# Shaping an Antibody Interface Against a Desulfonatronovibrio Protein

The starting design is an antibody Fv directed at a polyhydroxyalkanoic acid system family protein from Desulfonatronovibrio.

Target: MPHASIVVKTPLNPDTVLKRIQYLADDLLKEHGTQVITLHNNLDSENPDVTLNIGGYTLHGRLFIYSGWVELNVKYPWTASIYKNKIKQEVHEILYSLLNGDT

Starting design: VH: QVQLVQSGAEVKKPGSSVKVSCKASGGGLLLDLDSWVRQAPGQGLEWMGRIRLYLGPTNYAQKFQGRVTITADKSTSTAYMELSSLRSEDTAVYYCARIVFHISPDVFDSAMAVWGQGTAVTVSS VL: DIQMTQSPSSLSASVGDRVTITCRASQSVEALVSWYQQKPGKAPKLLIYAASNLQSGVPSRFSGSGSGTDFTLTITSLQPEDFATYYCQQSYSPTWTFGQGTKVEIK

Computed backbone of the complex, before any changes:
């Protein structure tokens, strides 16, 4: 299954990244019934597995957290490879907003 | 079925601002992604920007950058487009549109599938 | 911004005709083109997404094709309700753009 890598710069320190994403995911679910992103509690969670909900479609990936940026690596079916850039654009917008947007 | 209802027609003076509302009814807020499009009399369609209602505006067209502000009120399912420093060239019908995703194993796209009725804005001295 | 150029600007046709409208992007937009129909005084209506996929409820006489820079909307047997203006739109870039429109008039 092919992968796409999305990189987002953020001033957040690594310890704060996961807490912020989890807080916003919980808030969106609680207040609006929307599950945009789920962090899977995979052991130490430094590089967790994630799922994104985009238009009712579940996209699976893994989050890698560095000092000054975050990489999200997502899997997509090869039959959709001509849409790779559209997938990256949508994932980038969501991840950027989660890390750098206002509350 | 989602329906988008826009605020009524407005007449504005040059240099002022206009704020058009777009209220969704019949649908949830899940994955709400809205676009704003305008059309001057006798002219084509012109994309202005879009907003992810839960997360904020995503992009503005370069032509309107600095003059357009797109916002949302999540509690009322209402999006707003504000255009400042109005000129006579801003006379147009302003539309909101709900972006719907089309995703299957071999398609990943989005398009403006549901449109509001339009709001006529006239800028005259 | 990616410029979308439609051809022709207008055309005249009769009921039953095959109509072809083209759209050219200033750079590759892959398959990320949608087509819209607009009648006077009405909001646009989505016809085609992802270059060739028919929106639900759109008659099968409408079809789309193309990838990269060159795209085509085809109406295989023009009906009275098809006299309208048609727009292509790219969703490849974060900043979306429409073509200038093609008016289809009754001959």
């Amino acid at each position: 299954m092919p992968h796409a890598s999305i990189v987002v710069k953020t001033p957040l320190n690594p310890d704060t990244v996961l807490k912020r994403i989890q807080y916003l995911a919980d808030d969106l679910l609680k207040e609006h019934g929307t599950q945009v992103i789920t962090l899977h509690n995979n052991l130490d969670s430094e590089n967790p597995d994630v799922t994104l909900n985009i238009g009712g479609y579940t996209l699976h990936g893994r989050l890698f957290i560095y000092s000054g940026w975050v990489e999200l690596n997502v899997k997509y079916p090869w039959t959709a490879s001509i849409y790779k850039n559209k997938i990256k654009q949508e994932v980038h917008e969501i991840l950027y907003s989660l890390l750098n947007g206002d509350t | 079925q989602v329906q988008l209802v826009q605020s009524g027609a407005e007449v504005k003076k040059p240099g002022s601002s206009v704020k058009v509302s777009c209220k969704a009814s019949g649908g949830g807020l899940l994955l709400d992604l809205d676009s704003w499009v305008r059309q001057a009399p006798g002219q084509g369609l012109e994309w202005m920007g879009r907003i992810r209602l839960y997360l904020g505006p995503t992009n503005y067209a370069q032509k309107f950058q600095g003059r357009v502000t797109i916002t949302a009120d999540k509690s009322t399912s209402t999006a707003y487009m504000e255009l400042s420093s109005l000129r006579s060239e801003d006379t147009a019908v302003y539309y909101c549109a709900r972006i719907v995703f089309h995703i299957s194993p071999d398609v990943f796209d989005s398009a403006m599938a549901v449109w509001g009725q339009g709001t006529a804005v006239t800028v005259s001295s | 911004d990616i410029q979308m150029t439609q051809s022709p600007s207008s055309l005249s046709a009769s009921v039953g005709d095959r109509v072809t409208i083209t759209c050219r992007a200033s750079q590759s937009v892959e398959a990320l083109v949608s087509w819209y129909q607009q009648k006077p005084g009405k909001a646009p209506k989505l016809l085609i997404y992802a270059a060739s996929n028919l929106q639900s409820g759109v008659p099968s006489r409408f079809s789309g094709s193309g990838s990269g820079t060159d795209f085509t909307l085809t109406i295989t047997s023009l009906q009275p309700e098809d006299f309208a203006t048609y727009y292509c739109q790219q969703s490849y870039s974060p900043t979306w753009t429409f073509g200038q429109g093609t008016k289809v008039e009754i001959k």

All structures and binding effects described here come from computer modelling, not from measurement. Numbering runs sequentially along each chain rather than following an antibody scheme. Antibody residues are marked VH or VL, and all others belong to the target.

CDR-H3 lays VH Phe101, VH Ile103 and VH Phe108 across a surface that includes the target's strand residues Ile54 and Tyr57 and helical residues Lys86, Ile87 and Glu90. In CDR-H2, VH Arg50 forms a salt bridge with Glu93, while VH Arg52 pairs with Glu90 and Glu93. The VL loops meet Tyr83, Asn85 and Lys86. This design is the first lead, and each variant is built from the current lead and compared with it.

## 1. VH L30A and VL E30D

Together, VH L30A and VL E30D come out ahead in the prediction. In CDR-H1, the leucine only grazes Thr34, whereas the smaller alanine rests against His32. In CDR-L1, shortening glutamate to aspartate gives up a hydrogen bond to Asn85. Elsewhere, VH Arg50 gains a hydrogen bond to Gln89, and VH Tyr54 and VH Lys74 engage Asp27. Shorter side chains may let the Fv settle differently, but neither substitution can be credited alone. Both are carried forward.

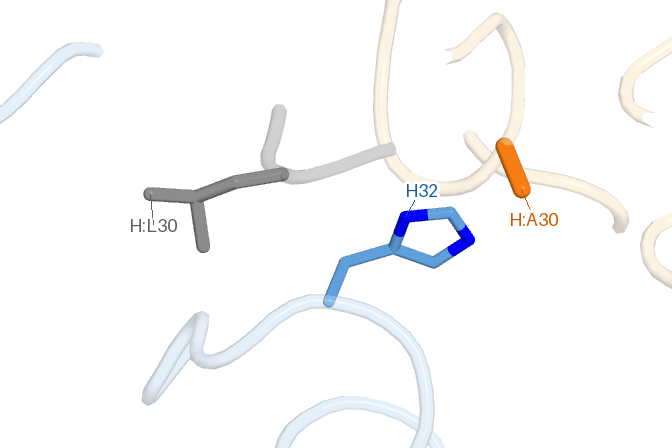
VH L30A beside target His32, with the old side chain gray, the new one orange and the target blue. The close-ups each come from a single predicted structure, whose polar contacts are dashed; the text counts only contacts that most of the models share.

## 2. VH S110G

VH S110G ranks far lower and is dropped. The CDR-H3 serine hydrogen-bonds to Lys86, and with glycine the model finds no reliable placement for the Fv. Loss of the hydroxyl and added loop flexibility are both plausible causes.

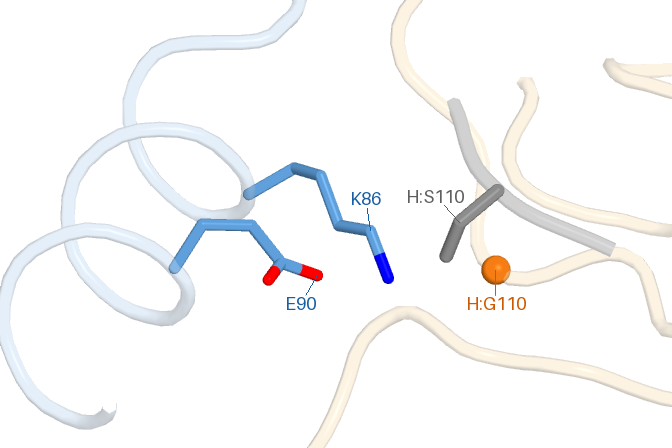
VH S110G overlaid on the earlier pose, with target Lys86 and Glu90.

## 3. VH F101N and VL L32V

Predicted affinity decreases sharply with VH F101N plus VL L32V. In the current lead, the phenylalanine covers Ile54, Gly55 and Glu90, and the CDR-L1 leucine lies against Tyr83 and Lys86. The variant has no dependable pose. Both substitutions remove nonpolar surface, so either could be responsible, and neither is kept.

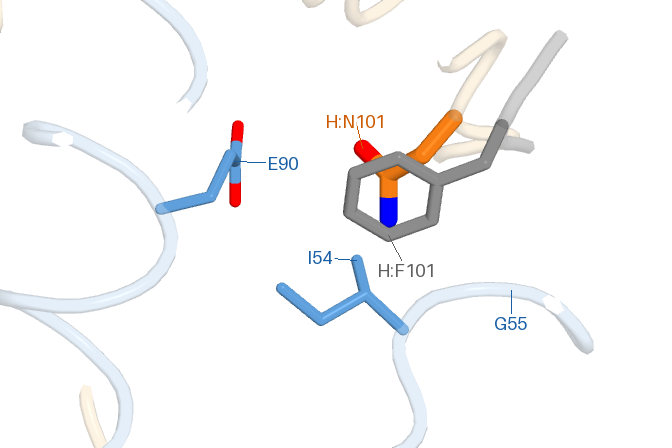
VH F101N overlaid on the earlier pose, with target Ile54, Gly55 and Glu90.

## 4. VH A30L and VH Y54M

Combining VH A30L with VH Y54M leaves the ranking about level. The restored leucine trades His32 for a glancing contact with Thr34. In CDR-H2, methionine gives up the tyrosine's hydrogen bond to Asp27 and its contact with Leu28, but takes over His32. These exchanges may offset one another, and the current lead stays.

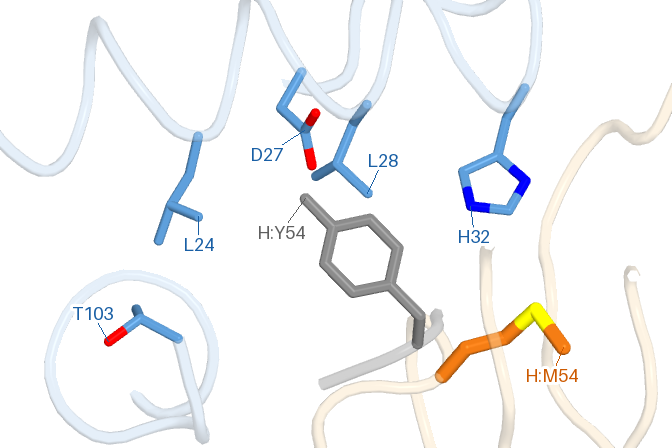
VH Y54M among target Leu24, Asp27, Leu28 and His32.

## 5. VH F108Y

VH F108Y underperforms heavily in silico and is discarded. The phenylalanine ring sits among Ile54, Tyr83, Lys86, Ile87 and Glu90. Tyrosine adds only a hydroxyl, yet the complex can no longer be modelled with confidence. This snug site probably lacks either room or a hydrogen-bonding partner for that group.

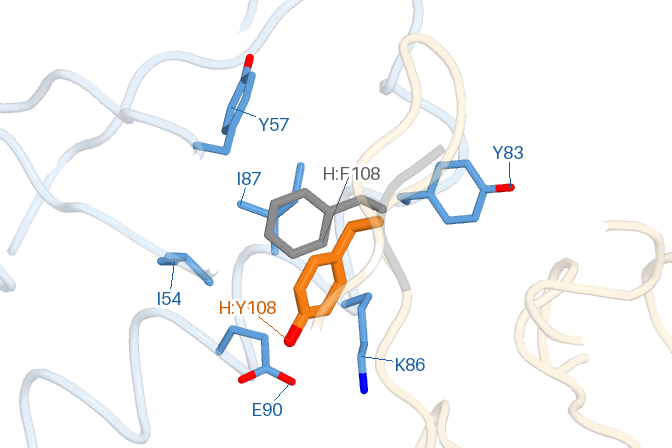
VH F108Y overlaid on the earlier pose, with target Ile54, Tyr83, Lys86, Ile87 and Glu90.

## 6. VH D106F

With VH D106F, the design falls far behind in the prediction. The CDR-H3 aspartate rests on Thr79 in a target loop, while the variant yields no trustworthy pose. A large ring may crowd this spot, or the aspartate may help shape CDR-H3. Aspartate is retained.

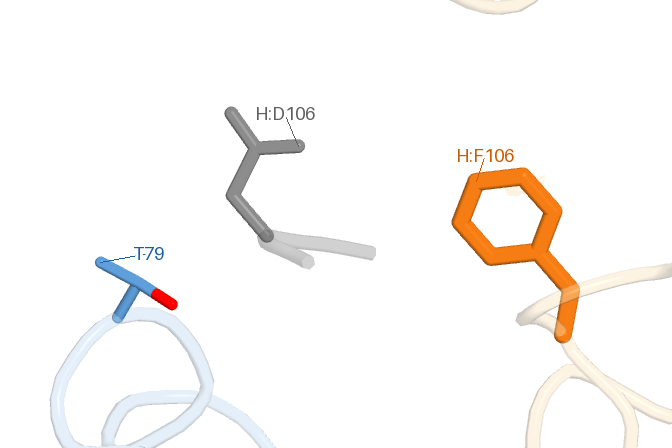
VH D106F overlaid on the earlier pose, next to target Thr79.

## 7. VH L29D

VH L29D increases predicted affinity and enters the current lead. The CDR-H1 leucine has no consistent target contact, and the aspartate merely brushes Gly55 and Gly56. Nearby, however, VH Leu31 now packs against Ile54 and Ile94. VH Arg52 leaves Ile94, and the hydrogen bonds from VH Arg50 to Gln89 and VH Tyr54 to Asp27 disappear. The benefit may be indirect, arising from a loop that presents VH Leu31 better to this hydrophobic patch.

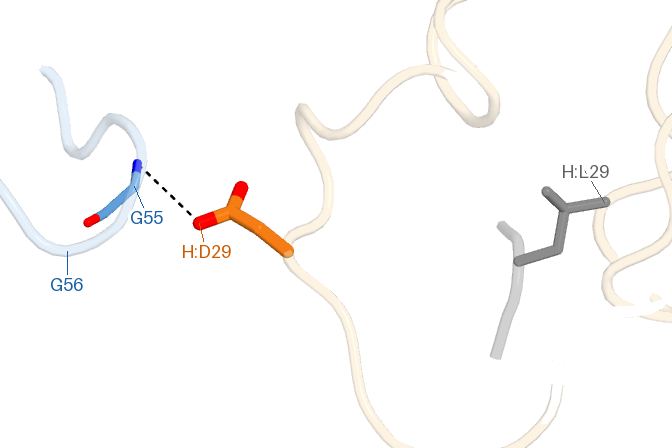
VH L29D in the new pose, near target Gly55 and Gly56.

## 8. VL D30M

VL D30M ranks much lower and is set aside. The aspartate only skims Ile82 and Asn85, so its contacts do not explain why methionine leaves the pose uncertain. A short, charged side chain may suit this edge of the interface better than a long, nonpolar one.

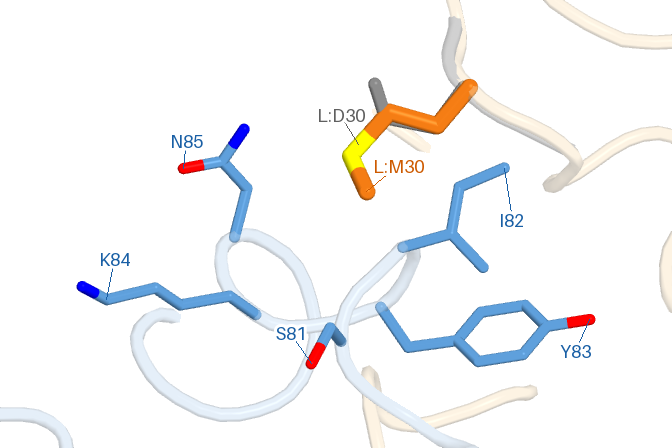
VL D30M overlaid on the earlier pose, along target Ser81 to Asn85.

## 9. VH R52K

The VH R52K variant comes out behind in the prediction. Lysine preserves the salt bridges to Glu90 and Glu93 and adds packing against Glu93 and Ile94. Its CDR-H2 neighbours gain contacts with Ile94, Tyr96 and Ser97, although VH Leu55 loses Ser97. These changes do not readily explain the decline, but arginine's broad guanidinium group may span the glutamates better. Arginine stays.

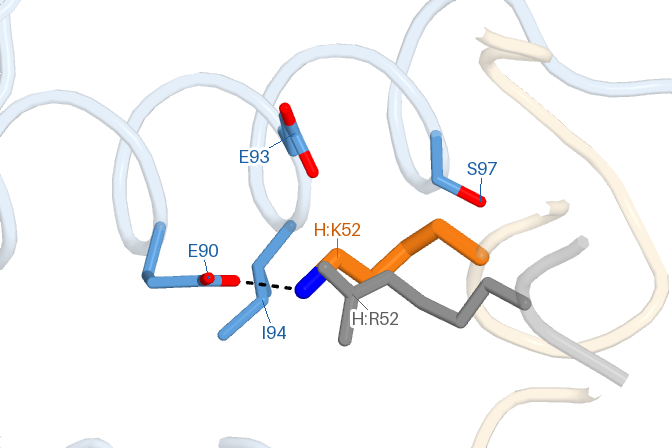
VH R52K facing target Glu90, Glu93, Ile94 and Ser97.

## 10. VH R52L and VH D106Y

Pairing VH R52L with VH D106Y greatly decreases predicted affinity, and neither is adopted. No convincing complex emerges. Leucine cannot form the arginine's salt bridges to Glu90 and Glu93, and tyrosine puts a ring at the position facing Thr79, as in variant 6. Either could account for the loss.

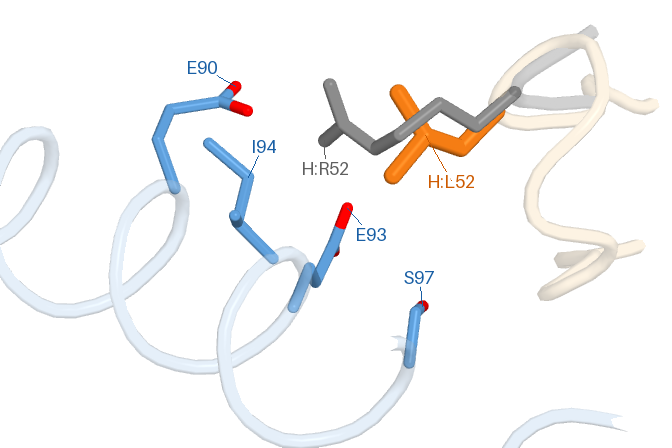
VH R52L overlaid on the earlier pose, with target Glu90, Glu93, Ile94 and Ser97.

## 11. VH H102F

VH H102F outperforms the current lead in silico and is carried forward. Neither histidine nor phenylalanine holds a persistent contact with the target, so contacts leave the gain unexplained. The less polar ring might steady CDR-H3 between the interface residues VH Phe101 and VH Ile103.

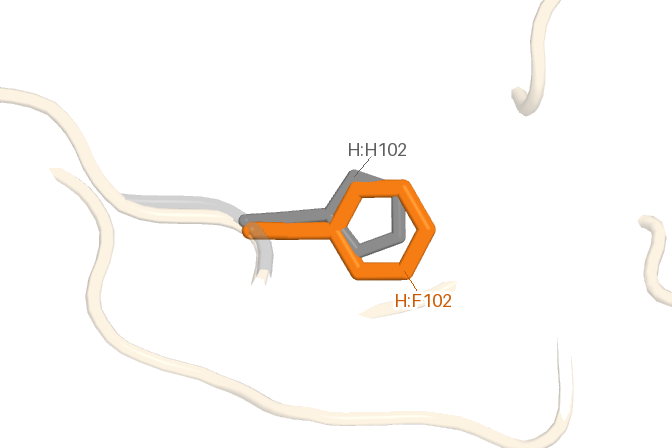
VH H102F, with no target residue close enough to be drawn.

## 12. VL D30E

The reversion VL D30E ranks lower, so aspartate remains. Where aspartate lightly touches Ile82 and Asn85, glutamate recovers the hydrogen bond to Asn85. VH Arg52 also gains packing against Glu93 and Ile94, and Ser97 exchanges contact with VH Leu55 for a hydrogen bond to the VH Gly56 backbone. The restored bond may not repay the cost of ordering a longer side chain. This suggests that aspartate also contributes in variant 1.

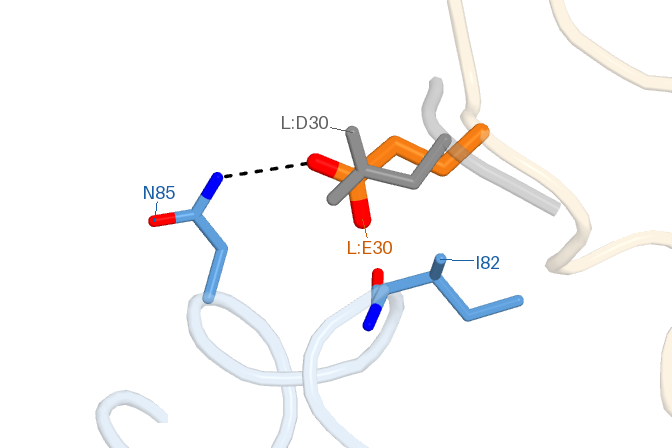
VL D30E beside target Ile82 and Asn85.

## 13. VH F101R

Predicted affinity drops steeply with VH F101R, which is not kept. Arginine forms a salt bridge with Glu90 in place of the ring's packing against Ile54 and Glu90, and VH Tyr54 loses contact with His32. Charge pairing appears to be a poor replacement for nonpolar coverage here, even beside an acidic residue.

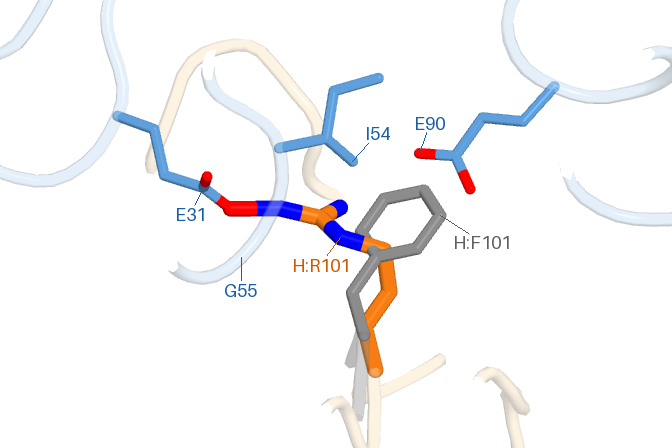
VH F101R with target Glu31, Ile54, Gly55 and Glu90.

## 14. VH P105L

VH P105L underperforms in silico. Proline lies against Tyr57, and its backbone hydrogen-bonds to Thr79 and the Ala80 backbone. Leucine keeps the Thr79 bond but loses the Ala80 bond and moves from Tyr57 to Pro77. New packing of VH Val107 against Tyr83 and VH Phe108 against Ile54 does not compensate. Proline, which is retained, probably holds the loop tip in a suitable shape.

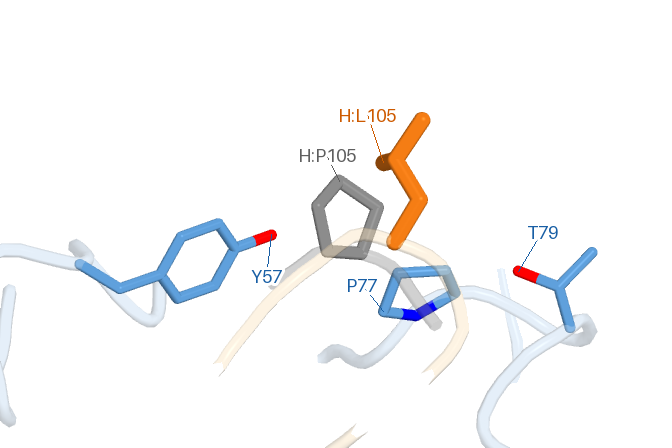
VH P105L near target Tyr57, Pro77 and Thr79.

## 15. VL S91Y

VL S91Y comes out far behind in the prediction and is rejected. The CDR-L3 serine hydrogen-bonds to Lys86 through its backbone. Tyrosine could in principle do the same, but the model cannot place this variant reliably, suggesting that the bulky ring disturbs the fit around Lys86.

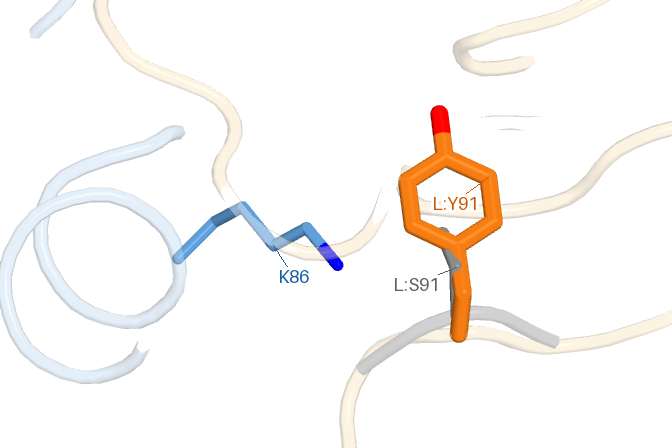
VL S91Y overlaid on the earlier pose, beside target Lys86.

## 16. VH I103E

The ranking is far lower with VH I103E. Isoleucine packs against Ile54 and Tyr57, whereas glutamate forms salt bridges with Lys84 and Lys88 in a different pose of the Fv. The hydrophobic patch likely accommodates a charge poorly, and isoleucine stays.

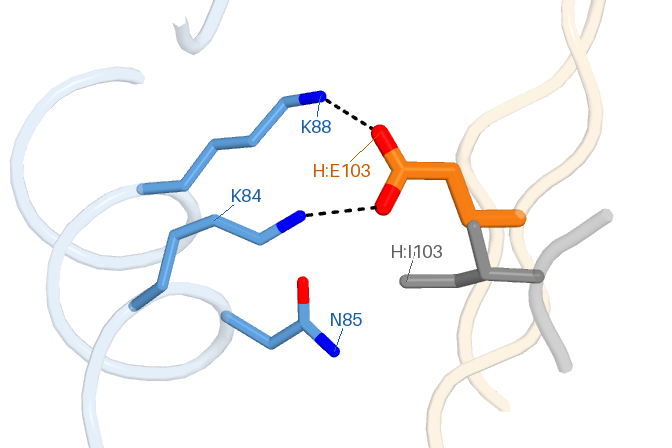
VH I103E in the new pose, with target Lys84, Asn85 and Lys88.

## 17. VH F101N

On its own, VH F101N causes a large decrease in predicted affinity and is dropped. No secure pose is found, presumably because the small, polar asparagine cannot replace the ring against Ile54 and Glu90. This substitution could suffice to explain variant 3, although the effect of VL L32V remains unknown.

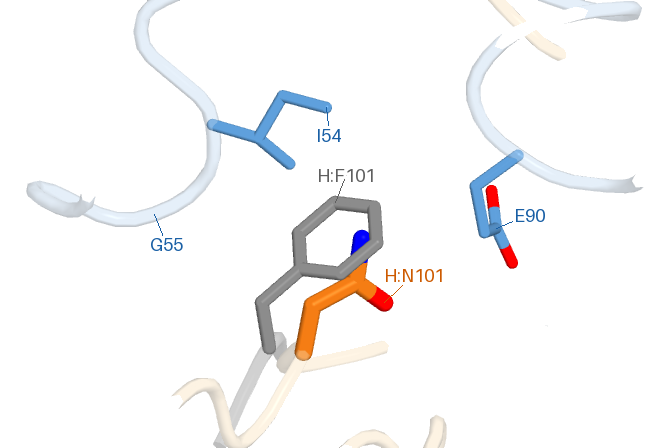
The single substitution VH F101N overlaid on the earlier pose, with target Ile54, Gly55 and Glu90.

## The final design and what the target favors

Variant 11 is the best design overall and ranks far above the start in the prediction. It carries VH L29D, VH L30A, VH H102F and VL E30D.

Final design: VH: QVQLVQSGAEVKKPGSSVKVSCKASGGGDALDLDSWVRQAPGQGLEWMGRIRLYLGPTNYAQKFQGRVTITADKSTSTAYMELSSLRSEDTAVYYCARIVFFISPDVFDSAMAVWGQGTAVTVSS VL: DIQMTQSPSSLSASVGDRVTITCRASQSVDALVSWYQQKPGKAPKLLIYAASNLQSGVPSRFSGSGSGTDFTLTITSLQPEDFATYYCQQSYSPTWTFGQGTKVEIK

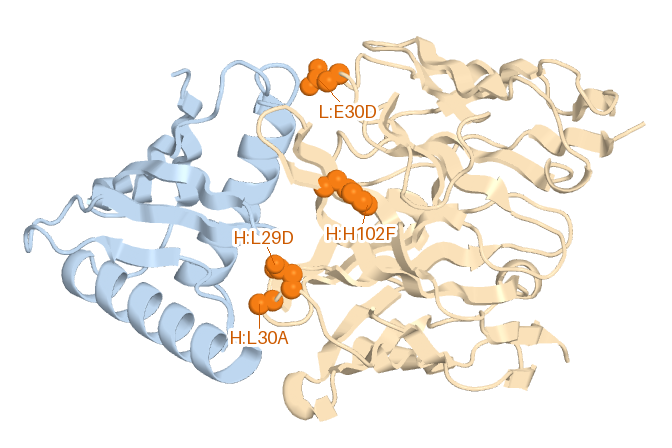
The final complex, with the target pale blue, the Fv pale orange and side chains that differ from the start as orange spheres.

The predictions favor a nonpolar CDR-H3 core, with VH Phe101 and VH Ile103 over Ile54, VH Pro105 against Tyr57, and VH Phe108 among Tyr83, Lys86, Ile87 and Glu90. Around it, they favor arginine at VH 52 facing Glu90 and Glu93, and serines at VH 110 and VL 91 to meet Lys86. The final model also keeps VH Arg50 paired with Glu93 and sets VH Leu31 against Val36, Ile54 and Ile94.

The predicted gains come from positions with little direct contact: aspartate at VH 29 and VL 30, and phenylalanine at VH 102. Alanine at VH 30 accompanies them but is never tested alone. The predictions argue against polar or charged replacements in the core, aromatic bulk at VH 106 or VL 91, glycine at VH 110, and longer side chains at VL 30. On this surface, a new hydrogen bond or salt bridge is not enough by itself to raise predicted affinity.